The target is large ribosomal subunit protein uL5.

Target sequence: MENRLKAQYEKEIVPALVDKFNYTSVMQVPKLAKIVLNMGVGDAVTNAKNLDEAVEELTLISGQKPLVTRAKKSIAGFRLREGMAIGAKVDLRGERMYDFLDKLINVSLPRVRDFHGVSTRSFDGRGNYTLGVREQLIFPEINYDNVNRVRGLDIVIVTTADSDEESRELLTQFGMPFAK

Starting binder sequence: DEEERLEKLRERVLEMVERARRIVTFFVELVERFSGNSEEAKDLAEIFYFLLMSMKFRASDTDDLEEMREIARQVVRLFRAILKEFFKLLEENR

Predicted complex (target, then binder):
């Protein structure tokens, strides 16, 4: 069975976008390209256990094994040497991308304490959106009893939109709870 | 009041981090546009994105005004490092 949001995109969101922006070809309609999850290991970069835990948690959240991100260059003053692990990331595409987005919007974001919406200003000028999650605990795959450390992650939603306005409308149609 | 000072500084620090992220993204575009080679710029940007993410979460998590001031100083230093490294990369790709 196809993902609920993918079906919604094809049946409901595409027509809504065509109506709003007056697209003349289906090829013009923006769509999700990928979702990138990044989990940093922060100043505990010297602690390999933190990396292993981040990799495990990101695997649970995403359903995919992440790639460990390593510094390719030393940056003076930040105790960062070439080859040091700085985080873990995973690119989600296709069904896993839609499954993750559905979970994010409808399960995880409602769990955020004092939630007032996500920022309308975190677009990059090219239709891509970045959302920071302060606690991995908002994801249902994370067992509270097994968490040794609260970790945040950045979620980058990459779209084919040509502008931030089109991308914002795409995400709004998916149900992204933008702050007013 | 110290709690109000902390929250005002937190907001300012988080704004600086977001600005720095946008500046990193701008530099990647600039290197790509003028040299056609974005690989080194993307590698450098990845480092700075992770460092900025670390600063963002530390700034979000602390309740200590003195720690917040230290984070603010580190964000300023990180901003300077971004400029230094990307200008060096632009010079190498002329």
């Amino acid at each position: 069975m196809e993902n609920r949001l993918k079906a919604q995109y094809e049946k409901e969101i595409v027509p809504a976008l065509v109506d709003k922006f007056n697209y003349t070809s289906v090829m013009q309609v923006p769509k999700l390209a990928k979702i990138v999850l990044n989990m940093g290991v922060g100043d505990a970069v010297t602690n390999a256990k933190n990396l292993d835990e981040a990799v495990e948690e990101l695997t649970l959240i995403s359903g995919q094994k992440p790639l460990v991100t390593r510094a390719k260059k030393s940056i003076a003053g930040f105790r960062l040497r070439e080859g040091m692990a700085i985080g873990a990331k995973v690119d989600l595409r296709g069904e896993r991308m839609y499954d993750f987005l559905d979970k994010l919007i409808n399960v995880s974001l409602p769990r955020v304490r004092d939630f007032h919406g996500v920022s309308t200003r975190s677009f990059d000028g090219r239709g891509n959106y970045t959302l920071g999650v302060r606690e991995q605990l908002i994801f249902p795959e994370i067992n509270y009893d097994n968490v040794n450390r609260v970790r945040g992650l950045d979620i980058v939603i990459v779209t084919t939109a040509d502008s931030d306005e089109e991308s914002r409308e795409l995400l709004t149609q998916f149900g992204m709870p933008f702050a007013k | 009041d110290e709690e109000e000072r902390l929250e005002k500084l937190r907001e300012r620090v988080l704004e600086m981090v977001e600005r720095a992220r946008r500046i990193v993204t701008f530099f990647v575009e600039l290197v790509e546009r003028f040299s056609g080679n974005s690989e080194e710029a993307k590698d450098l940007a990845e480092i700075f994105y992770f460092l900025l993410m670390s600063m963002k979460f530390r700034a979000s998590d602390t309740d200590d005004l003195e720690e917040m001031r230290e984070i603010a100083r580190q964000v300023v230093r990180l901003f300077r490092a971004i400029l230094k490294e990307f200008f060096k990369l632009l010079e190498e790709n002329r």

All structures and affinity changes described here are computational predictions, not laboratory measurements.

## Design 1

What happens when the binder receives A81N? Affinity is expected to stay about the same, so the starting binder remains the incumbent. In helix 3, alanine grazes target I75 and F78, while asparagine rests against I75. Binder F50 meanwhile loses some contacts, possibly offsetting any gain.

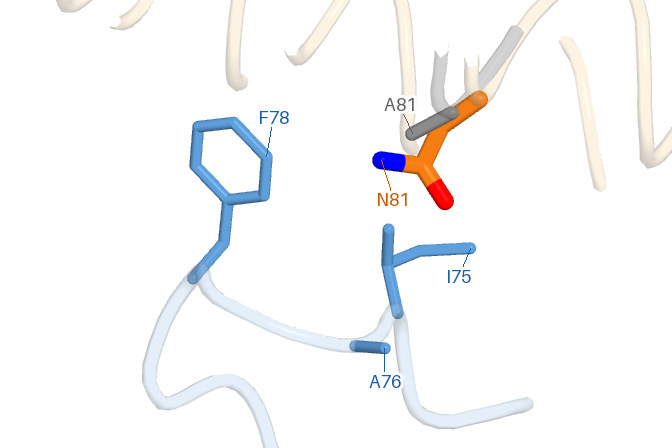
A81N near target I75, A76 and F78, with the old side chain gray, the new orange and target residues blue. These views use one predicted model apiece and draw its polar contacts as dashes; some don't hold up in repeat predictions, and the text doesn't count them.

## Design 2

How do S54D and S60A fare together in helix 2? The pair is expected to enhance affinity and is carried forward. Serine 54 brushes target G42 and D43, but aspartate finds no stable partner. Alanine 60, like serine, touches target R134 and hydrogen-bonds to it through the backbone. These contacts explain neither the gain nor which substitution supplies it.

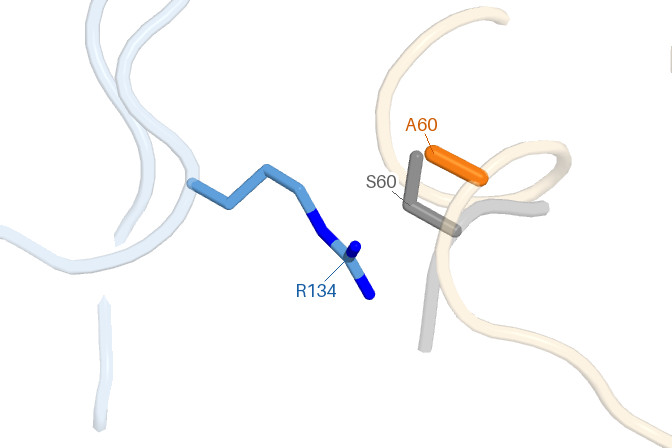
S60A beside target R134.

## Design 3

What does E46I do in helix 2? Predicted affinity hardly moves, and the incumbent stays. Glutamate touches target T69 and forms a salt bridge with target K89; isoleucine only skims T69 and I86. That bridge appears dispensable.

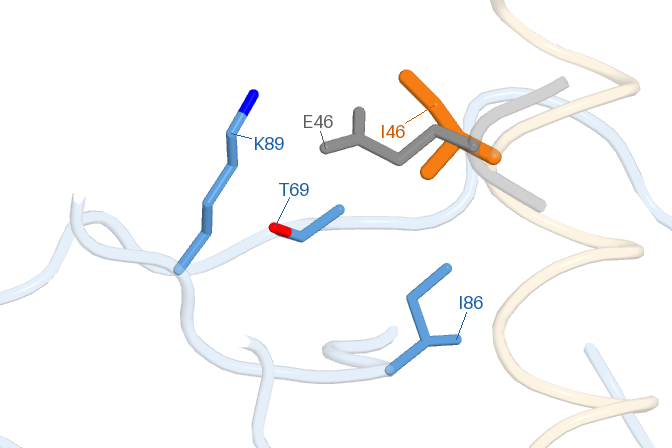
E46I with target T69, I86 and K89.

## Design 4

What follows from F57Y in helix 2? It is expected to enhance affinity greatly, giving a new incumbent. Phenylalanine lies against target G132, V133, R134, G152 and L153. Tyrosine retains most of this surface and adds hydrogen bonds to D154 and the backbones of V133 and L153. The site probably suits a ring bearing a polar group.

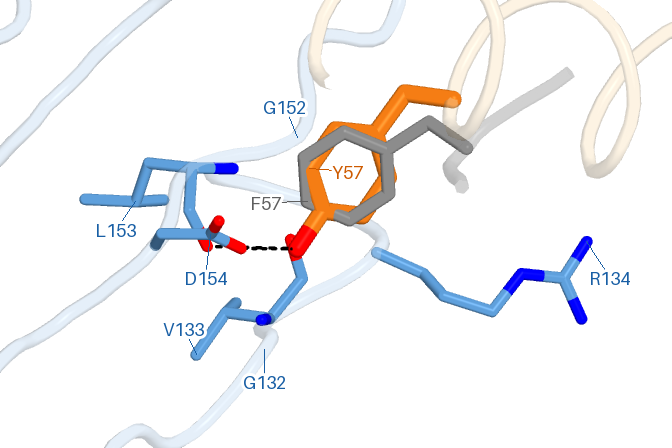
F57Y among target G132, V133, R134 and G152 to D154.

## Design 5

And F50Y, also in helix 2? This substitution is expected to enhance affinity and is kept. Both rings cover target N38, M39, T69, I86 and G87. Tyrosine gives up A88 and K89 but hydrogen-bonds to N38, which may help. Binder D54 also gains contact with target V41.

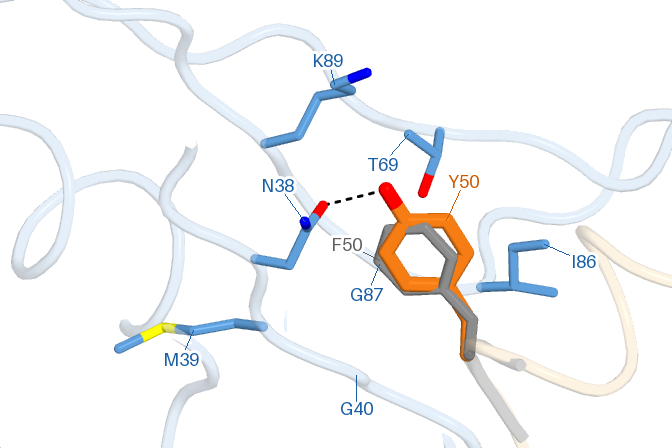
F50Y with target N38, M39, T69, I86 and G87.

## Design 6

Does Q74I in helix 3 matter? Little change in affinity is expected, so it is not retained. Isoleucine meets target F78 more fully than glutamine does, but binder M55 loses that same ring, perhaps making this an even trade.

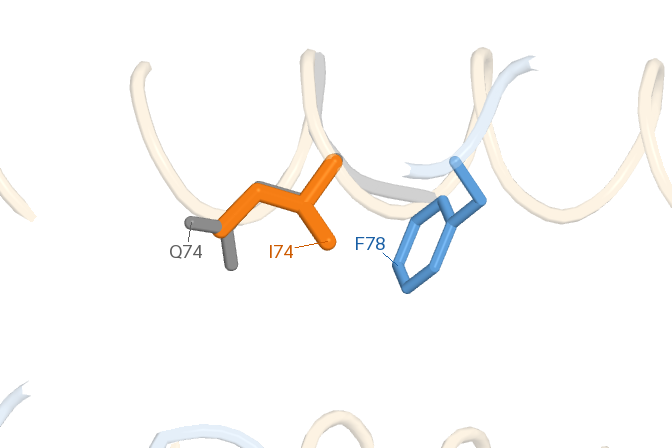
Q74I beside target F78.

## Design 7

How does I47L in helix 2 compare with the incumbent? It is expected to reduce affinity and is dropped. Isoleucine nestles among target A71, K73, I75 and I86; leucine exchanges K73 for L80, and binder F48 loses target I75. The isomers are similarly hydrophobic, so shape is the likely difference.

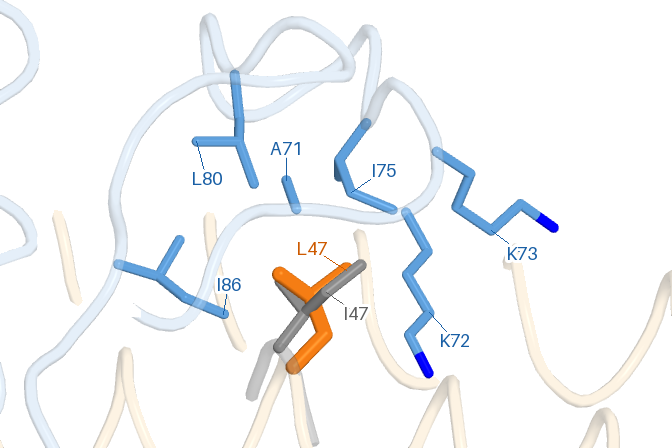
I47L among target A71, K73, I75, L80 and I86.

## Design 8

What about Y49L with Y57L, both in helix 2? A large reduction in affinity is expected, and the incumbent stands. Y49 touches and hydrogen-bonds to target N38, whereas leucine has no lasting contact. Leucine 57 retains only target G152, giving up tyrosine's hydrogen bonds and broad coverage. Either loss could contribute.

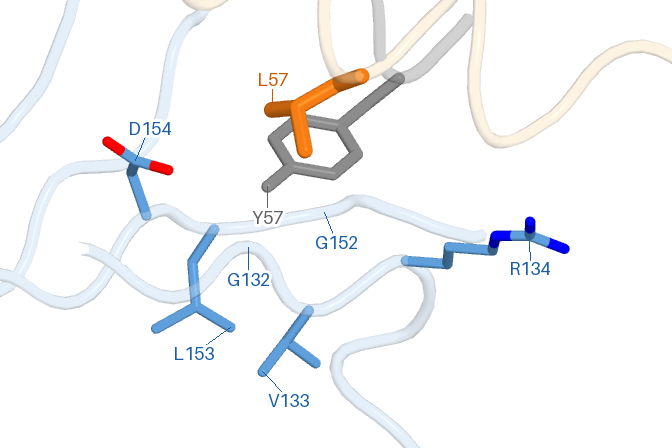
Y57L with target V133, R134 and G152 to D154.

## Design 9

What is the effect of E46L? It is expected to reduce affinity and is set aside. Glutamate, now salt-bridged to target K72, gives way to a leucine touching T69. Binder D54 also loses its hydrogen bond to the target G42 backbone. Since E46I was tolerated in an earlier incumbent, lost charge alone may not be the cause.

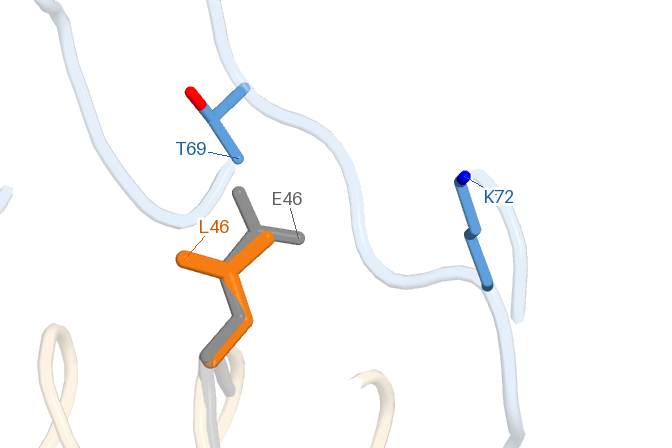
E46L with target T69 and K72.

## Design 10

Where does E85N in helix 3 lead? Expected affinity is essentially unchanged, as is the incumbent. Asparagine preserves glutamate's contact with target I75 and adds a hydrogen bond to the A76 backbone, while binder M55 loses target F78. An extra hydrogen bond need not bring a net benefit.

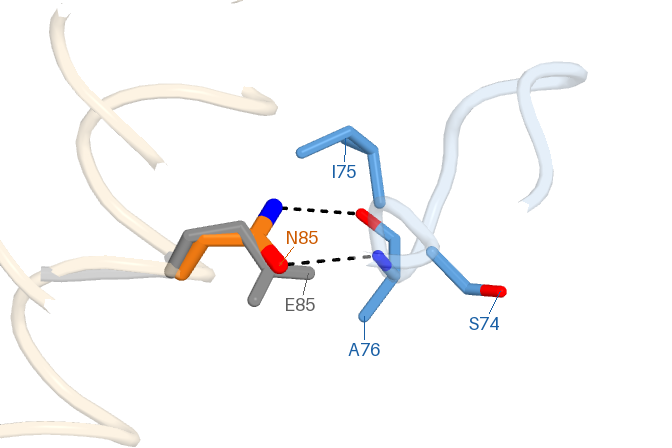
E85N near target S74, I75 and A76.

## Design 11

How does helix 2 respond to M53F? The substitution is expected to reduce affinity sharply and is rejected. Methionine touches target N38, M39 and D154, and phenylalanine adds G40 and L153. However, binder D54 loses target V41 and its hydrogen bond to G42, suggesting that the rigid ring disturbs the neighboring fit.

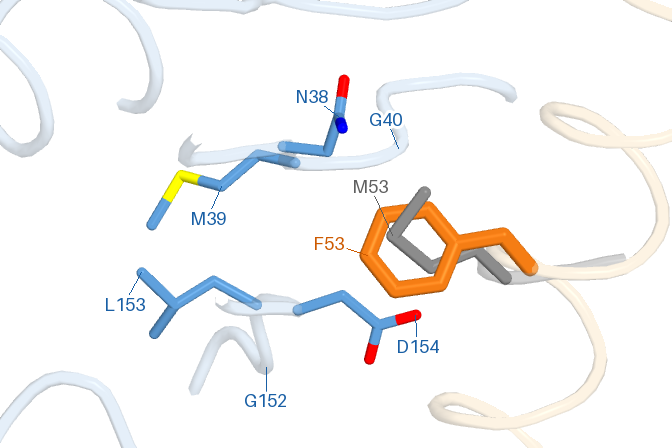
M53F among target N38 to G40 and G152 to D154.

## Design 12

What comes of combining Y50F and L51M in helix 2? Together they are expected to reduce affinity, and neither is kept. Phenylalanine covers the same target residues as tyrosine without the hydrogen bond to N38. Methionine extends leucine's contact with target F78 to G42 and I86. The decline agrees with design 5, although L51M may share responsibility.

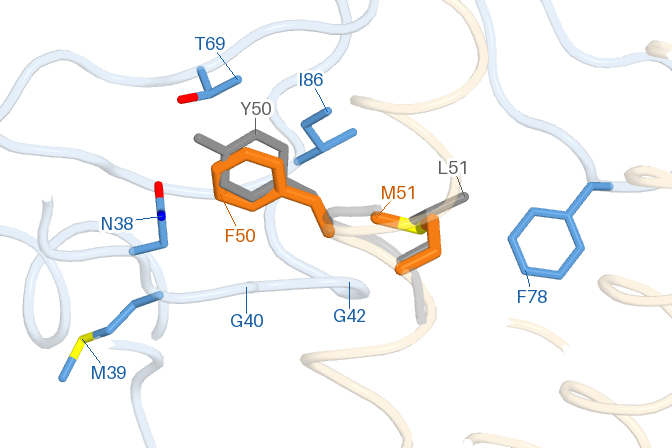
Y50F and L51M with target N38, G42, F78 and I86.

## Design 13

What if L44N and Y50G in helix 2 accompany L78I in helix 3? Affinity is expected to fall steeply, leaving the incumbent in place. Position 44 trades nonpolar contact with target K73 for a hydrogen bond, and position 78 still meets target F78. Glycine 50 merely grazes target I86. Losing that side chain, and placing glycine in a helix, may be costly, but the effect is not isolated.

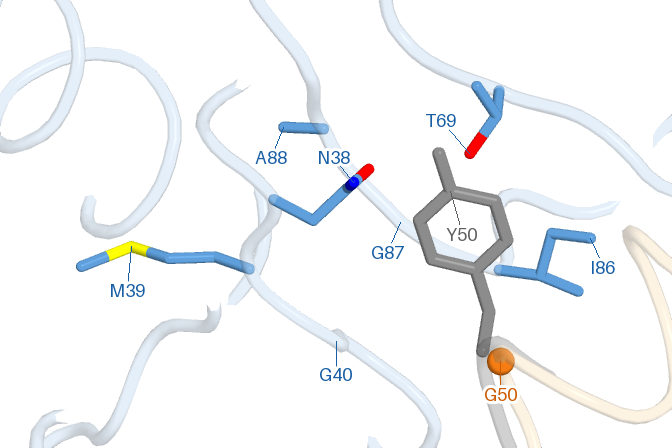
Y50G with target N38, M39, T69, I86 and G87.

## Design 14

How does Y50I fare alone? No appreciable change in affinity is expected, and tyrosine stays. Of tyrosine's target partners, isoleucine keeps only I86, which binder L51 now also reaches. Nonpolar contact there may compensate, so neither the ring nor the bond to N38 seems essential.

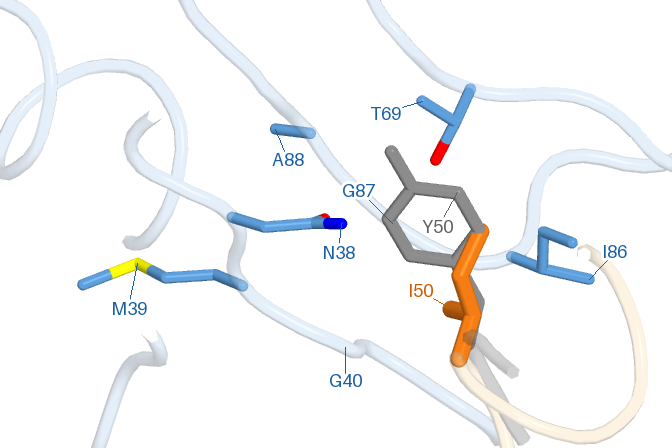
Y50I with target N38, M39, T69, I86 and G87.

## Design 15

What results from Y57F plus E85A? The combination is expected to reduce affinity and is discarded. Phenylalanine preserves most of tyrosine's contacts but loses the hydrogen bonds to target L153 and D154, while alanine 85 lets go of target I75. Design 4 points to the missing hydroxyl, though E85A may contribute.

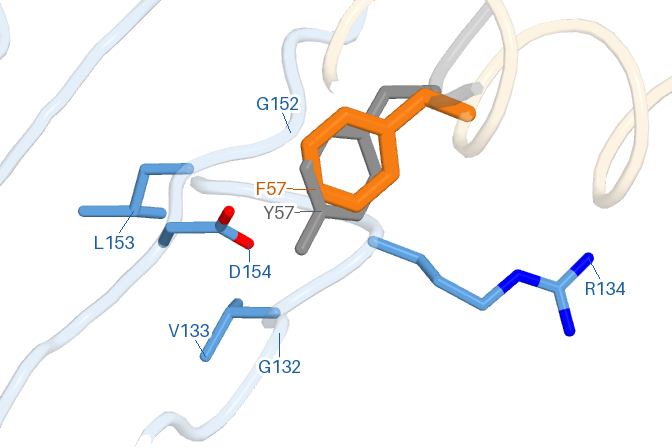
Y57F among target V133, R134 and G152 to D154.

## Design 16

What does I47R bring? A marked reduction in affinity is expected, so isoleucine stays. Arginine reaches target L80 and hydrogen-bonds to the K73 and S74 backbones, but abandons I75 and I86. A long, positive side chain probably suits this partly hydrophobic, lysine-rich site poorly.

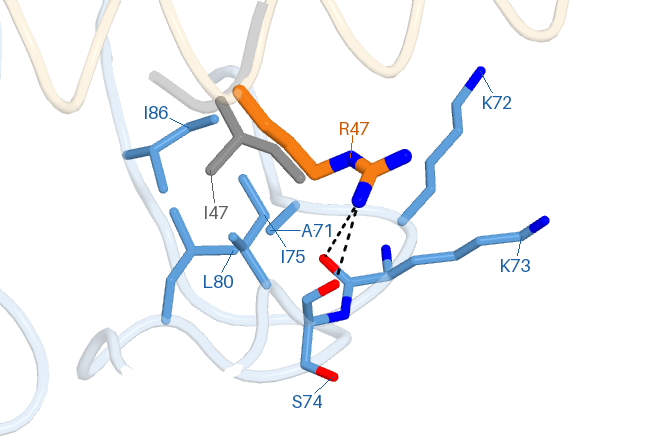
I47R among target A71 to I75, L80 and I86.

## Design 17

How do F27L, M53L and D61N perform together? They are expected to enhance affinity, and all join the incumbent. Position 27, in helix 1, has no persistent target contact either way. Leucine 53 keeps methionine's partners and adds target G40. In helix 2, asparagine 61 replaces a salt bridge to target R134 with a hydrogen bond to its backbone, and touches V150. The credit cannot be divided.

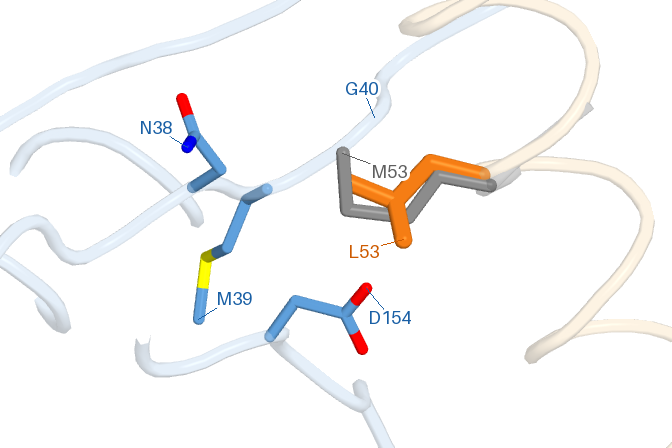
M53L with target N38, M39, G40 and D154.

## Design 18

What happens with I47Q and Q74L? Predicted affinity is about level, and the incumbent holds. Glutamine 47 loses target I75 but keeps A71, K73 and I86, adding hydrogen bonds to the K72 and K73 backbones that may compensate. Position 74 only brushes target F78 before and after.

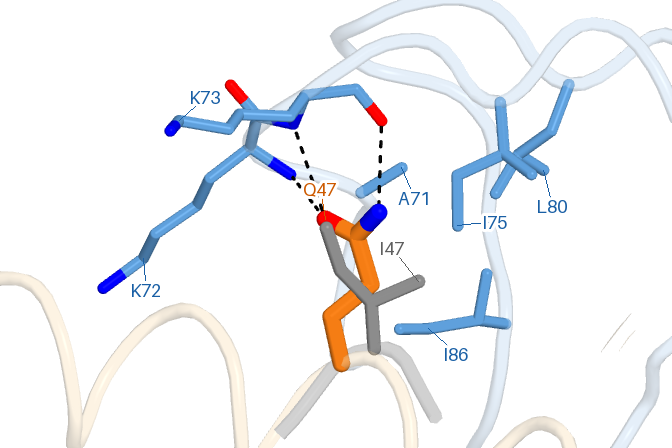
I47Q among target A71 to K73, I75 and I86.

## What the predictions favor

Design 17 is the best overall, with much higher predicted affinity than the starting binder. It carries F27L, F50Y, M53L, S54D, F57Y, S60A and D61N.

Final binder sequence: DEEERLEKLRERVLEMVERARRIVTFLVELVERFSGNSEEAKDLAEIFYYLLLDMKYRAANTDDLEEMREIARQVVRLFRAILKEFFKLLEENR

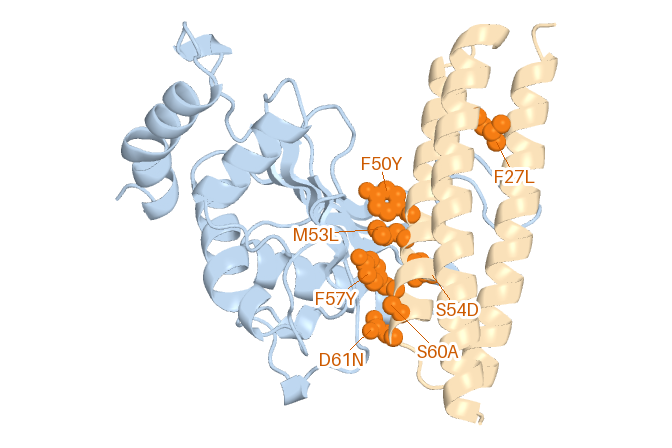
The final complex, with the target pale blue, the binder pale orange and side chains differing from the start as orange spheres.

Binder helix 2 carries most of the modelled interface. The clearest preference is for tyrosine at 57, lying against target V133, R134 and G152 and hydrogen-bonding to L153 and D154. Position 50 favors tyrosine over phenylalanine across target N38 to I86 and their neighbors, though isoleucine does about as well. Position 53 accommodates leucine or methionine beside target N38 and M39. Position 47 suits isoleucine against target A71, K73, I75 and I86, with glutamine tolerated alongside Q74L.

Binder Y49, D54 and N61 supply further hydrogen bonds, although their individual value is untested. Single substitutions at 74, 81 and 85 in helix 3 make little difference. The predictions argue most strongly against phenylalanine at 53 and arginine at 47, and also against leucine at 46 or 47. Combinations that put glycine at 50, or leucines at 49 and 57, are likewise best avoided.